Interviewer: The target is a DUF4031 domain-containing protein, possibly just one domain of it: MTVYVDVLMNHGWKLRGHPTKNCHMFTDGDIEELHEMAEAIGMKRSWFQDKRIKHYDLHARRRQKAVELGAVEVSRREAVKIWQTLK

The starting binder is a nanobody, numbered sequentially rather than by an antibody scheme: QVQLVEYGGGSVQAGGYLRLSCVASGSIFDLALMGWYRQAPGKERELVASIFRGGFSNYADSVKGRFTISRDNAKNTVYLQMNSLKPEDTAVYYCAATLRGEDAELYWGQGTQVTVSS

Predicted complex (target, then binder):
Amino acid sequence: MTVYVDVLMNHGWKLRGHPTKNCHMFTDGDIEELHEMAEAIGMKRSWFQDKRIKHYDLHARRRQKAVELGAVEVSRREAVKIWQTLK
Amino acid sequence: QVQLVEYGGGSVQAGGYLRLSCVASGSIFDLALMGWYRQAPGKERELVASIFRGGFSNYADSVKGRFTISRDNAKNTVYLQMNSLKPEDTAVYYCAATLRGEDAELYWGQGTQVTVSS
Repeated sequence: MTVYVDVLMNHGWKLRGHPTKNCHMFTDGDIEELHEMAEAIGMKRSWFQDKRIKHYDLHARRRQKAVELGAVEVSRREAVKIWQTLK
Repeated sequence: QVQLVEYGGGSVQAGGYLRLSCVASGSIFDLALMGWYRQAPGKERELVASIFRGGFSNYADSVKGRFTISRDNAKNTVYLQMNSLKPEDTAVYYCAATLRGEDAELYWGQGTQVTVSS
């Protein structure tokens, strides 16, 4: 599996006025696998962040579901190492 | 509502093989992910293998190189070819699936017993 989720962190995000944590979901493989995981956990394709590190932002419930479906949990350091290998 | 029915479980000696299949029926218009989970006595249920609609697959480290997952989207069926079976593969194997566009709810089959004797 080449779909990863990193650590939930407070990025200043609020949901209905409440501070909430999110993580990144990303891949070091085929981008279509990332999109298929996103769809399987109930996300919309329009939520995709087509940035230097291509990713989706997940709240805790979606992160848990992604892991249940086979996403690999990584620490912040592991995520940075993976990001450094991406073009 | 989705119903999942597993086939192909049974008993085999170590080094043997089995092929599991699982057929989905009901409100199955857009299955996104199908997969196999297993639960041995006294252990938590764990992912064995999963496969997305587009054919991308995932495997637990303990089964890589021995098990192969595949799916037939037209038949809403997922298969697990299990080669080089070991006693530690003994468990109840559950088929699971998610529907596209749902809140990622997993639907579960009733399970099929796989027993590998040494």

Where does it sit?

Designer: Mostly on helices, where the target's acidic E32, E33, E36, E39 and E68 flank hydrophobic M37, A40, I41 and L69. All structures and binding effects here are computed, not measured. Each step is compared with the parent sequence, the best design so far.

Interviewer: Suppose we introduce L106G in the binder's CDR3, where leucine rests against the target's E68 and L69. What happens to binding?

Designer: Predicted binding falls sharply, and no reliable pose emerges. Glycine probably leaves that patch uncovered and loosens the loop.

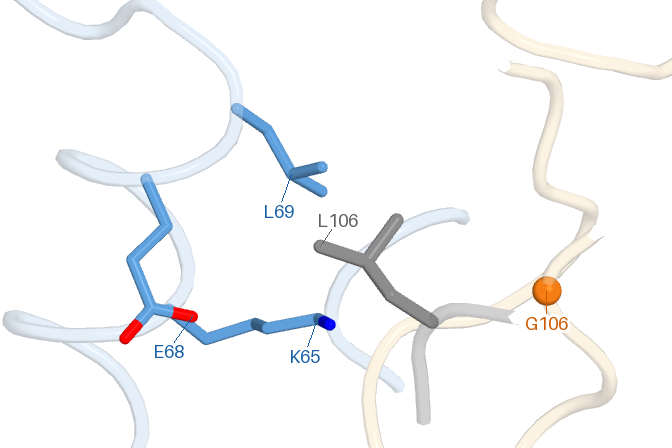
L106G beside target K65, E68 and L69, with the old side chain gray, the new one orange and target residues blue. Dashes in these pictures mark polar contacts in a single prediction; only those that persist from model to model count as bonds in the text.

Interviewer: L33 in CDR1 touches target L69, and R100 in CDR3 forms a salt bridge with target E39. Give me a call on L33R with R100H: keep, cut, or indifferent?

Designer: Cut; predicted binding is far worse, with no dependable pose. Arginine may bring charge against a hydrophobic residue, and histidine may lose the bridge, but their effects can't be separated.

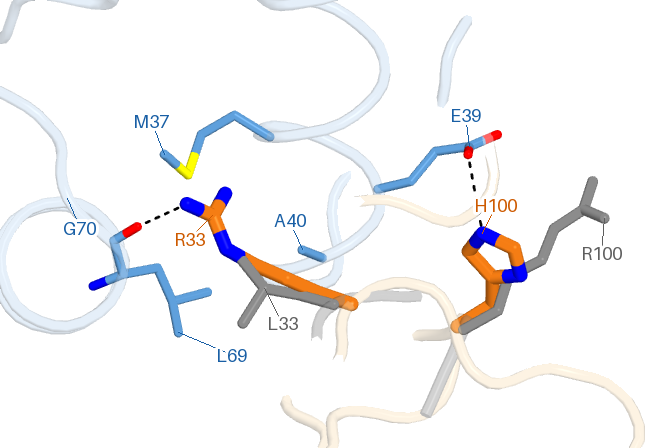
L33R and R100H near target M37, E39, A40 and L69.

Interviewer: Rate N58W in CDR2. The asparagine lies against target M1 and hydrogen-bonds to its backbone.

Designer: Very harmful, most likely. The model can't place the binder with confidence. Tryptophan may be too bulky for this spot.

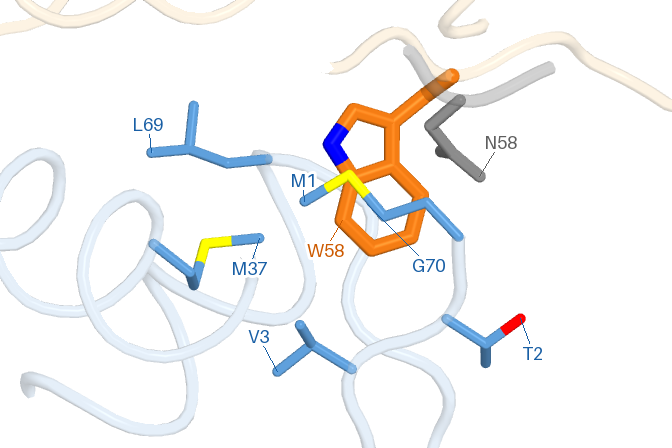
N58W near target M1, T2, L69 and G70.

Interviewer: F56 in CDR2 lies across target D30, E32, E33 and E36. What does F56D do?

Designer: Expected binding drops steeply, leaving no convincing pose. Aspartate presumably gives up the ring's broad contact and puts negative charge among acids.

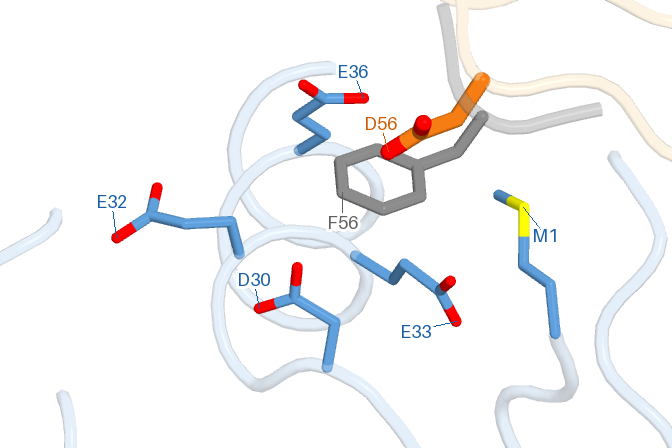
F56D with target D30, E32, E33 and E36.

Interviewer: In CDR3, E102 only grazes target I41 and G42, while L106 contacts E68 and L69. Keep or cut E102P with L106F?

Designer: Keep; predicted binding improves, and both edits enter the parent sequence. P102 meets target R61 and R62, and F106 sits on L69. Binder D103 gains a salt bridge to R61, and T98 and G101 hydrogen-bond to K65 and A40 respectively, though Y37 loses its bond to the E68 backbone. Proline may stiffen the loop and the ring may cover more surface, but neither can take sole credit.

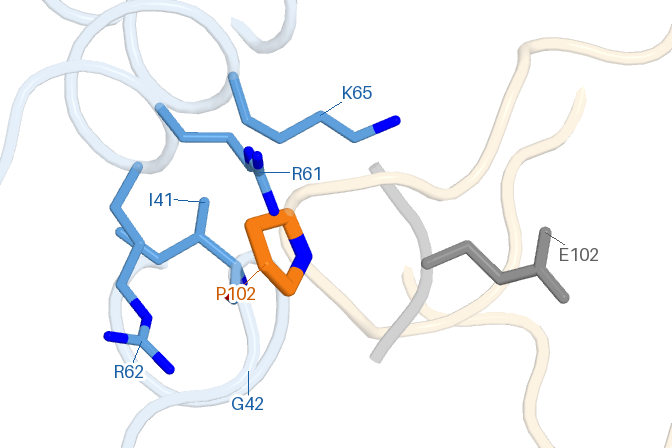
E102P in overlaid binders, near target I41, G42, R61, R62 and K65.

Interviewer: How do you rate L33A, at the leucine touching target L69?

Designer: Beneficial, most likely, and it carries forward. Alanine still reaches L69. Binder Y37 regains its bond to the E68 backbone, S50 bonds to the L69 backbone, and F52 also meets L69, while the recent T98 and G101 bonds disappear. A smaller side chain may let its neighbours settle closer.

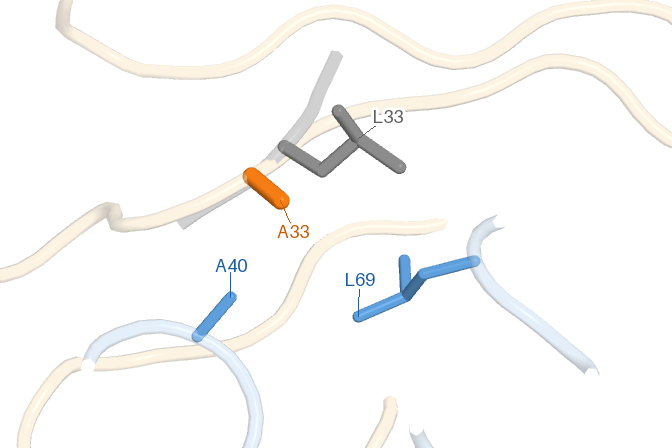
L33A with target A40 and L69.

Interviewer: What happens with R100I, at the arginine paired with target E39?

Designer: Computed binding decreases greatly, and the pose becomes uncertain. Isoleucine cannot form a salt bridge, which suggests that pairing matters.

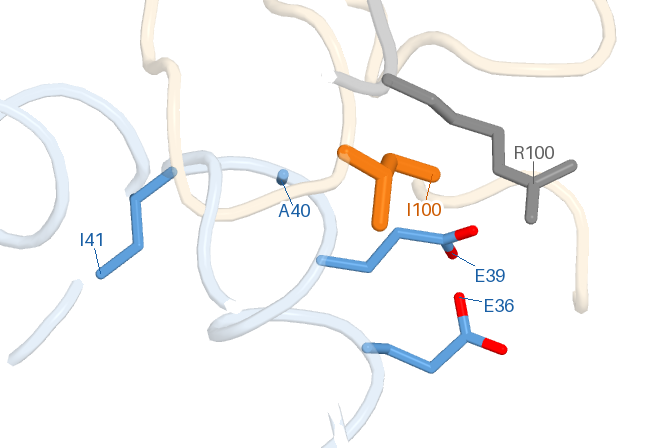
R100I overlaid on the parent pose, near target E36, E39, A40 and I41.

Interviewer: F52 in CDR2 contacts target M1, E36, M37, A40 and L69, and F106 now touches K65, E68 and L69. Your call on F52G with F106I?

Designer: Cut; modelled binding is much worse, without a trustworthy pose. Losing both rings probably strips away hydrophobic contact, though either edit could be responsible.

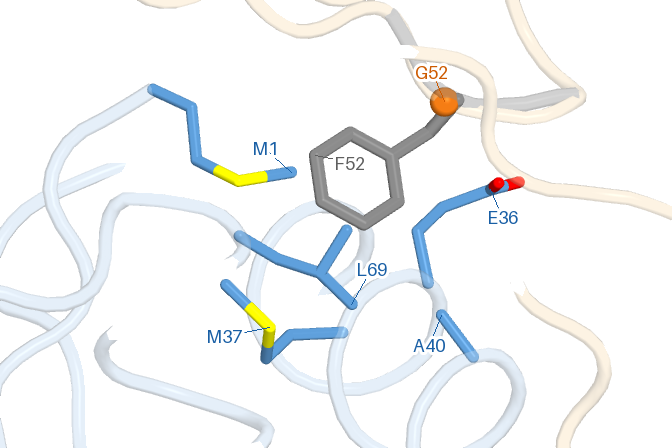
F52G overlaid on the parent pose, near target M1, E36, M37, A40 and L69.

Interviewer: Rate F52L alone, at that same ring.

Designer: Probably beneficial, so it joins the parent sequence. Leucine touches just E36 and M37 of the target. Binder S50 now presses on L69 and F56 on D30, although S57 and N58 lose hydrogen bonds to the target backbone. A smaller hydrophobic group may fit better despite touching less.

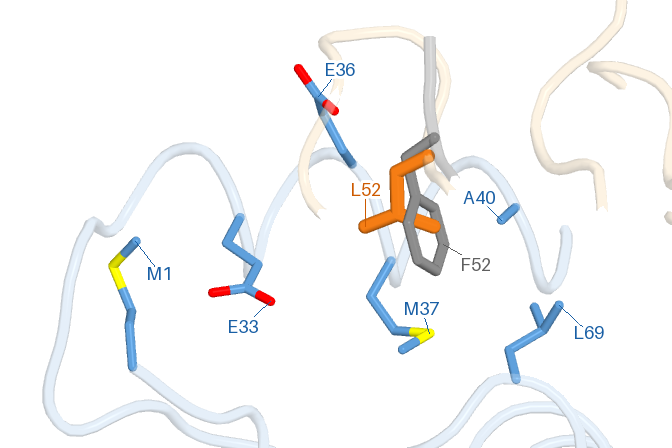
F52L among target M1, E36, M37, A40 and L69.

Interviewer: F29 in CDR1 has no lasting contact with the target. What happens with F29S?

Designer: Predicted binding decreases. Serine makes no lasting contact either, yet the binder's R53 loses a salt bridge to E39, A104 leaves I41, and T98 shifts from A40 to K65 and L69. The ring may support the loops from within, but direct contacts don't explain the result.

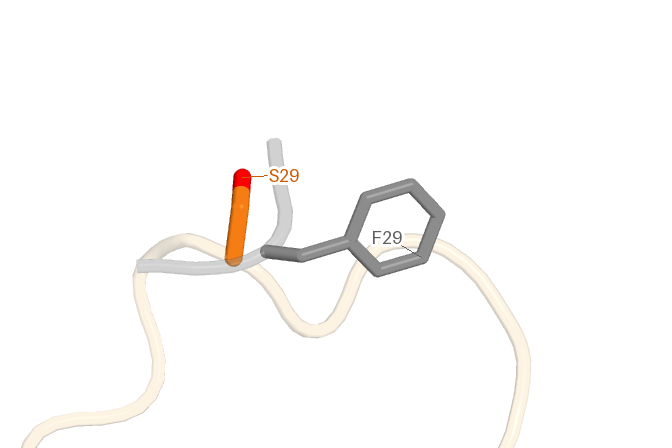
F29S, with no target residue close enough to be drawn.

Interviewer: Keep, cut, or indifferent on R100Y, replacing the salt bridge partner of target E39?

Designer: Cut; expected binding worsens greatly. Tyrosine lies against E39 and A40 and hydrogen-bonds to E36, but the bridge is gone, and binder A32 and T98 lose hold of A40. The new contacts apparently can't replace the charge pair.

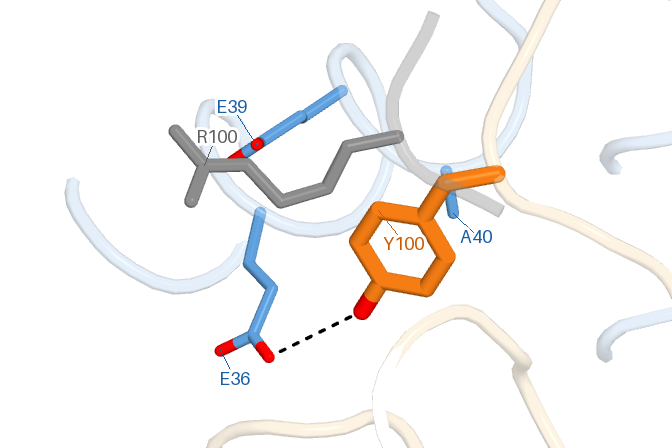
R100Y with target E36, E39 and A40.

Interviewer: Rate L52R, where leucine rests on target E36 and M37.

Designer: Strongly harmful, by prediction. Arginine finds no steady partner, binder S50 stops pressing on L69, and R53 and R100 both lose contacts with E39. Despite the nearby acids, this position seems to need hydrophobic packing against M37.

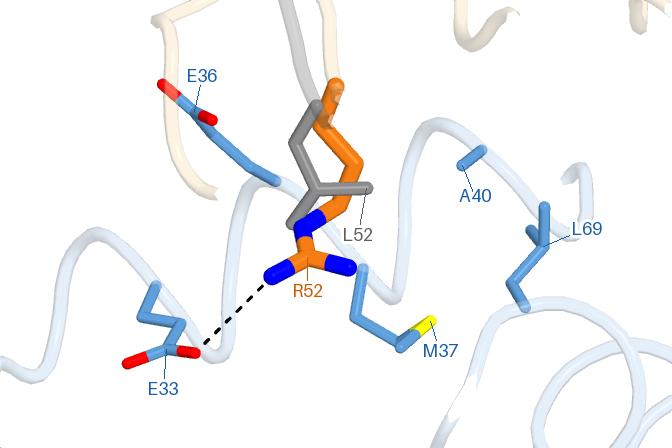
L52R near target E33, E36, M37, A40 and L69.

Interviewer: Suppose we introduce F106Q, at the ring covering target K65, E68 and L69. What follows?

Designer: Predicted binding falls a long way, with no credible pose. As with glycine, the likely problem is lost hydrophobic cover over L69.

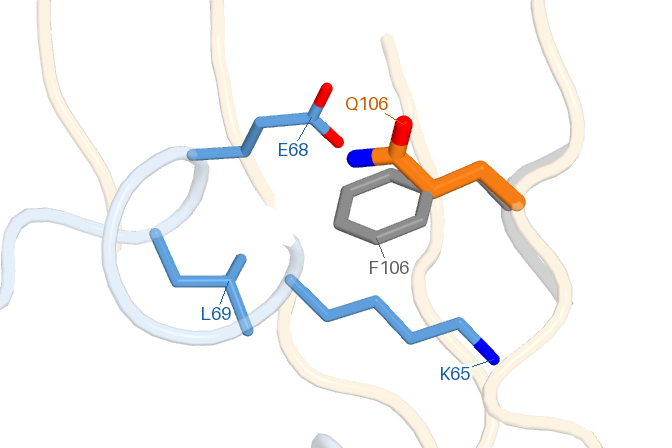
F106Q overlaid on the parent pose, near target K65, E68 and L69.

Interviewer: P102 now only brushes target G42 and R62. Your call on P102R?

Designer: Indifferent; computed binding is about flat, so proline stays. Arginine merely skims G42. This position seems peripheral, and proline's rigidity looks dispensable.

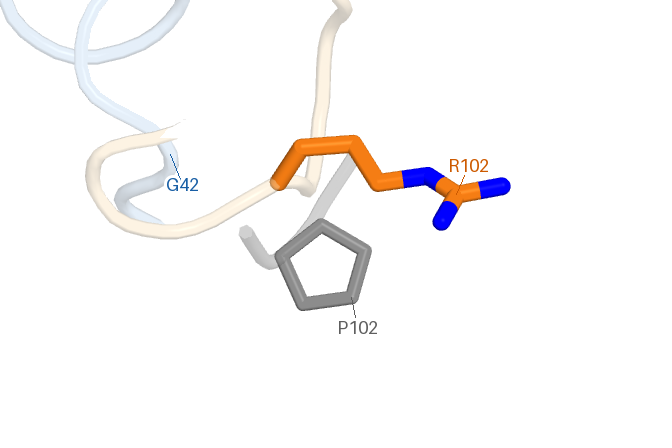
P102R beside target G42.

Interviewer: N58 now rests on target G70. How does N58K rate?

Designer: Neutral, most likely, so asparagine remains. Lysine hydrogen-bonds to the target's M1 backbone and to T2, which it also lies against. A flexible polar chain seems to fit where tryptophan doesn't, but new bonds needn't bring a net gain.

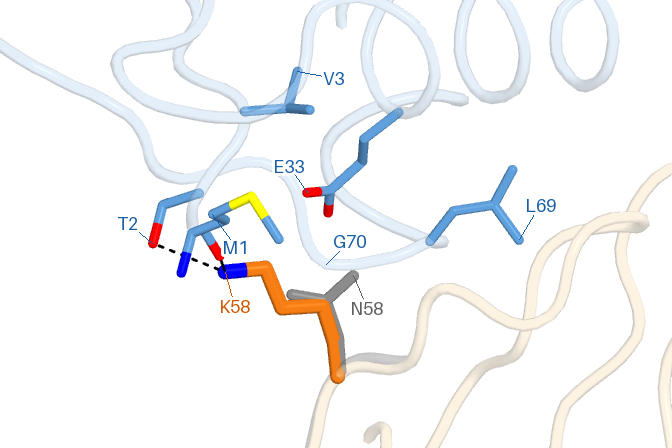
N58K near target M1, T2, L69 and G70.

Interviewer: What does L52N do, at the leucine on target E36 and M37?

Designer: Modelled binding decreases sharply. The binder adopts a different pose, with asparagine making no stable contact. It is close to leucine in size, so polarity is the likely trouble.

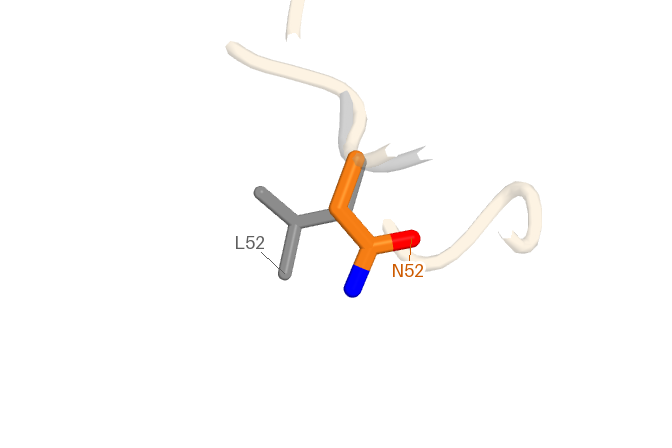
L52N in overlaid binders, with no target residue close enough to be drawn.

Interviewer: A33 touches target L69, and R100 bridges to E39. Keep or cut A33G with R100N?

Designer: Cut; predicted binding is far worse. Glycine hardly reaches L69, and asparagine only grazes E39, A40 and K65. Binder R53 also loses its bridge to E39, while T98 and L99 pick up K65. The damage fits the other R100 replacements, though glycine may contribute.

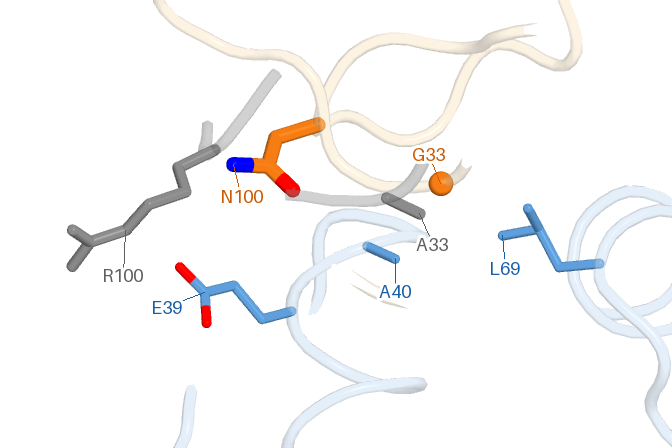
A33G and R100N with target E39, A40 and L69.

Interviewer: Which design comes out best overall?

Designer: The one carrying L33A, F52L, E102P and L106F. It is predicted to bind far better than the start, with a confidently modelled interface: QVQLVEYGGGSVQAGGYLRLSCVASGSIFDLAAMGWYRQAPGKERELVASILRGGFSNYADSVKGRFTISRDNAKNTVYLQMNSLKPEDTAVYYCAATLRGPDAEFYWGQGTQVTVSS

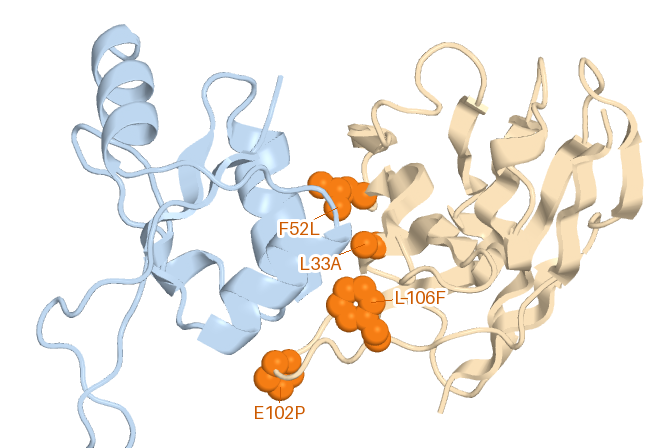
The final complex, with the target pale blue, the binder pale orange and side chains that differ from the start as orange spheres.

Interviewer: So what does this target want from a binder?

Designer: The predictions favor hydrophobic cover of its M37 and L69, with positive charge at E39. On the binder, that means leucine at 52, a large hydrophobic side chain such as phenylalanine at 106, and a small alanine at 33. R100 and R53 pair with E39, and F56 spans the acidic patch. F29 is worth retaining despite its distance from the target, while 102 tolerates arginine and 58 tolerates lysine.

The predictions argue against polar or charged residues at 52, glycine or glutamine at 106, aspartate at 56, tryptophan at 58, and giving up the arginine at 100.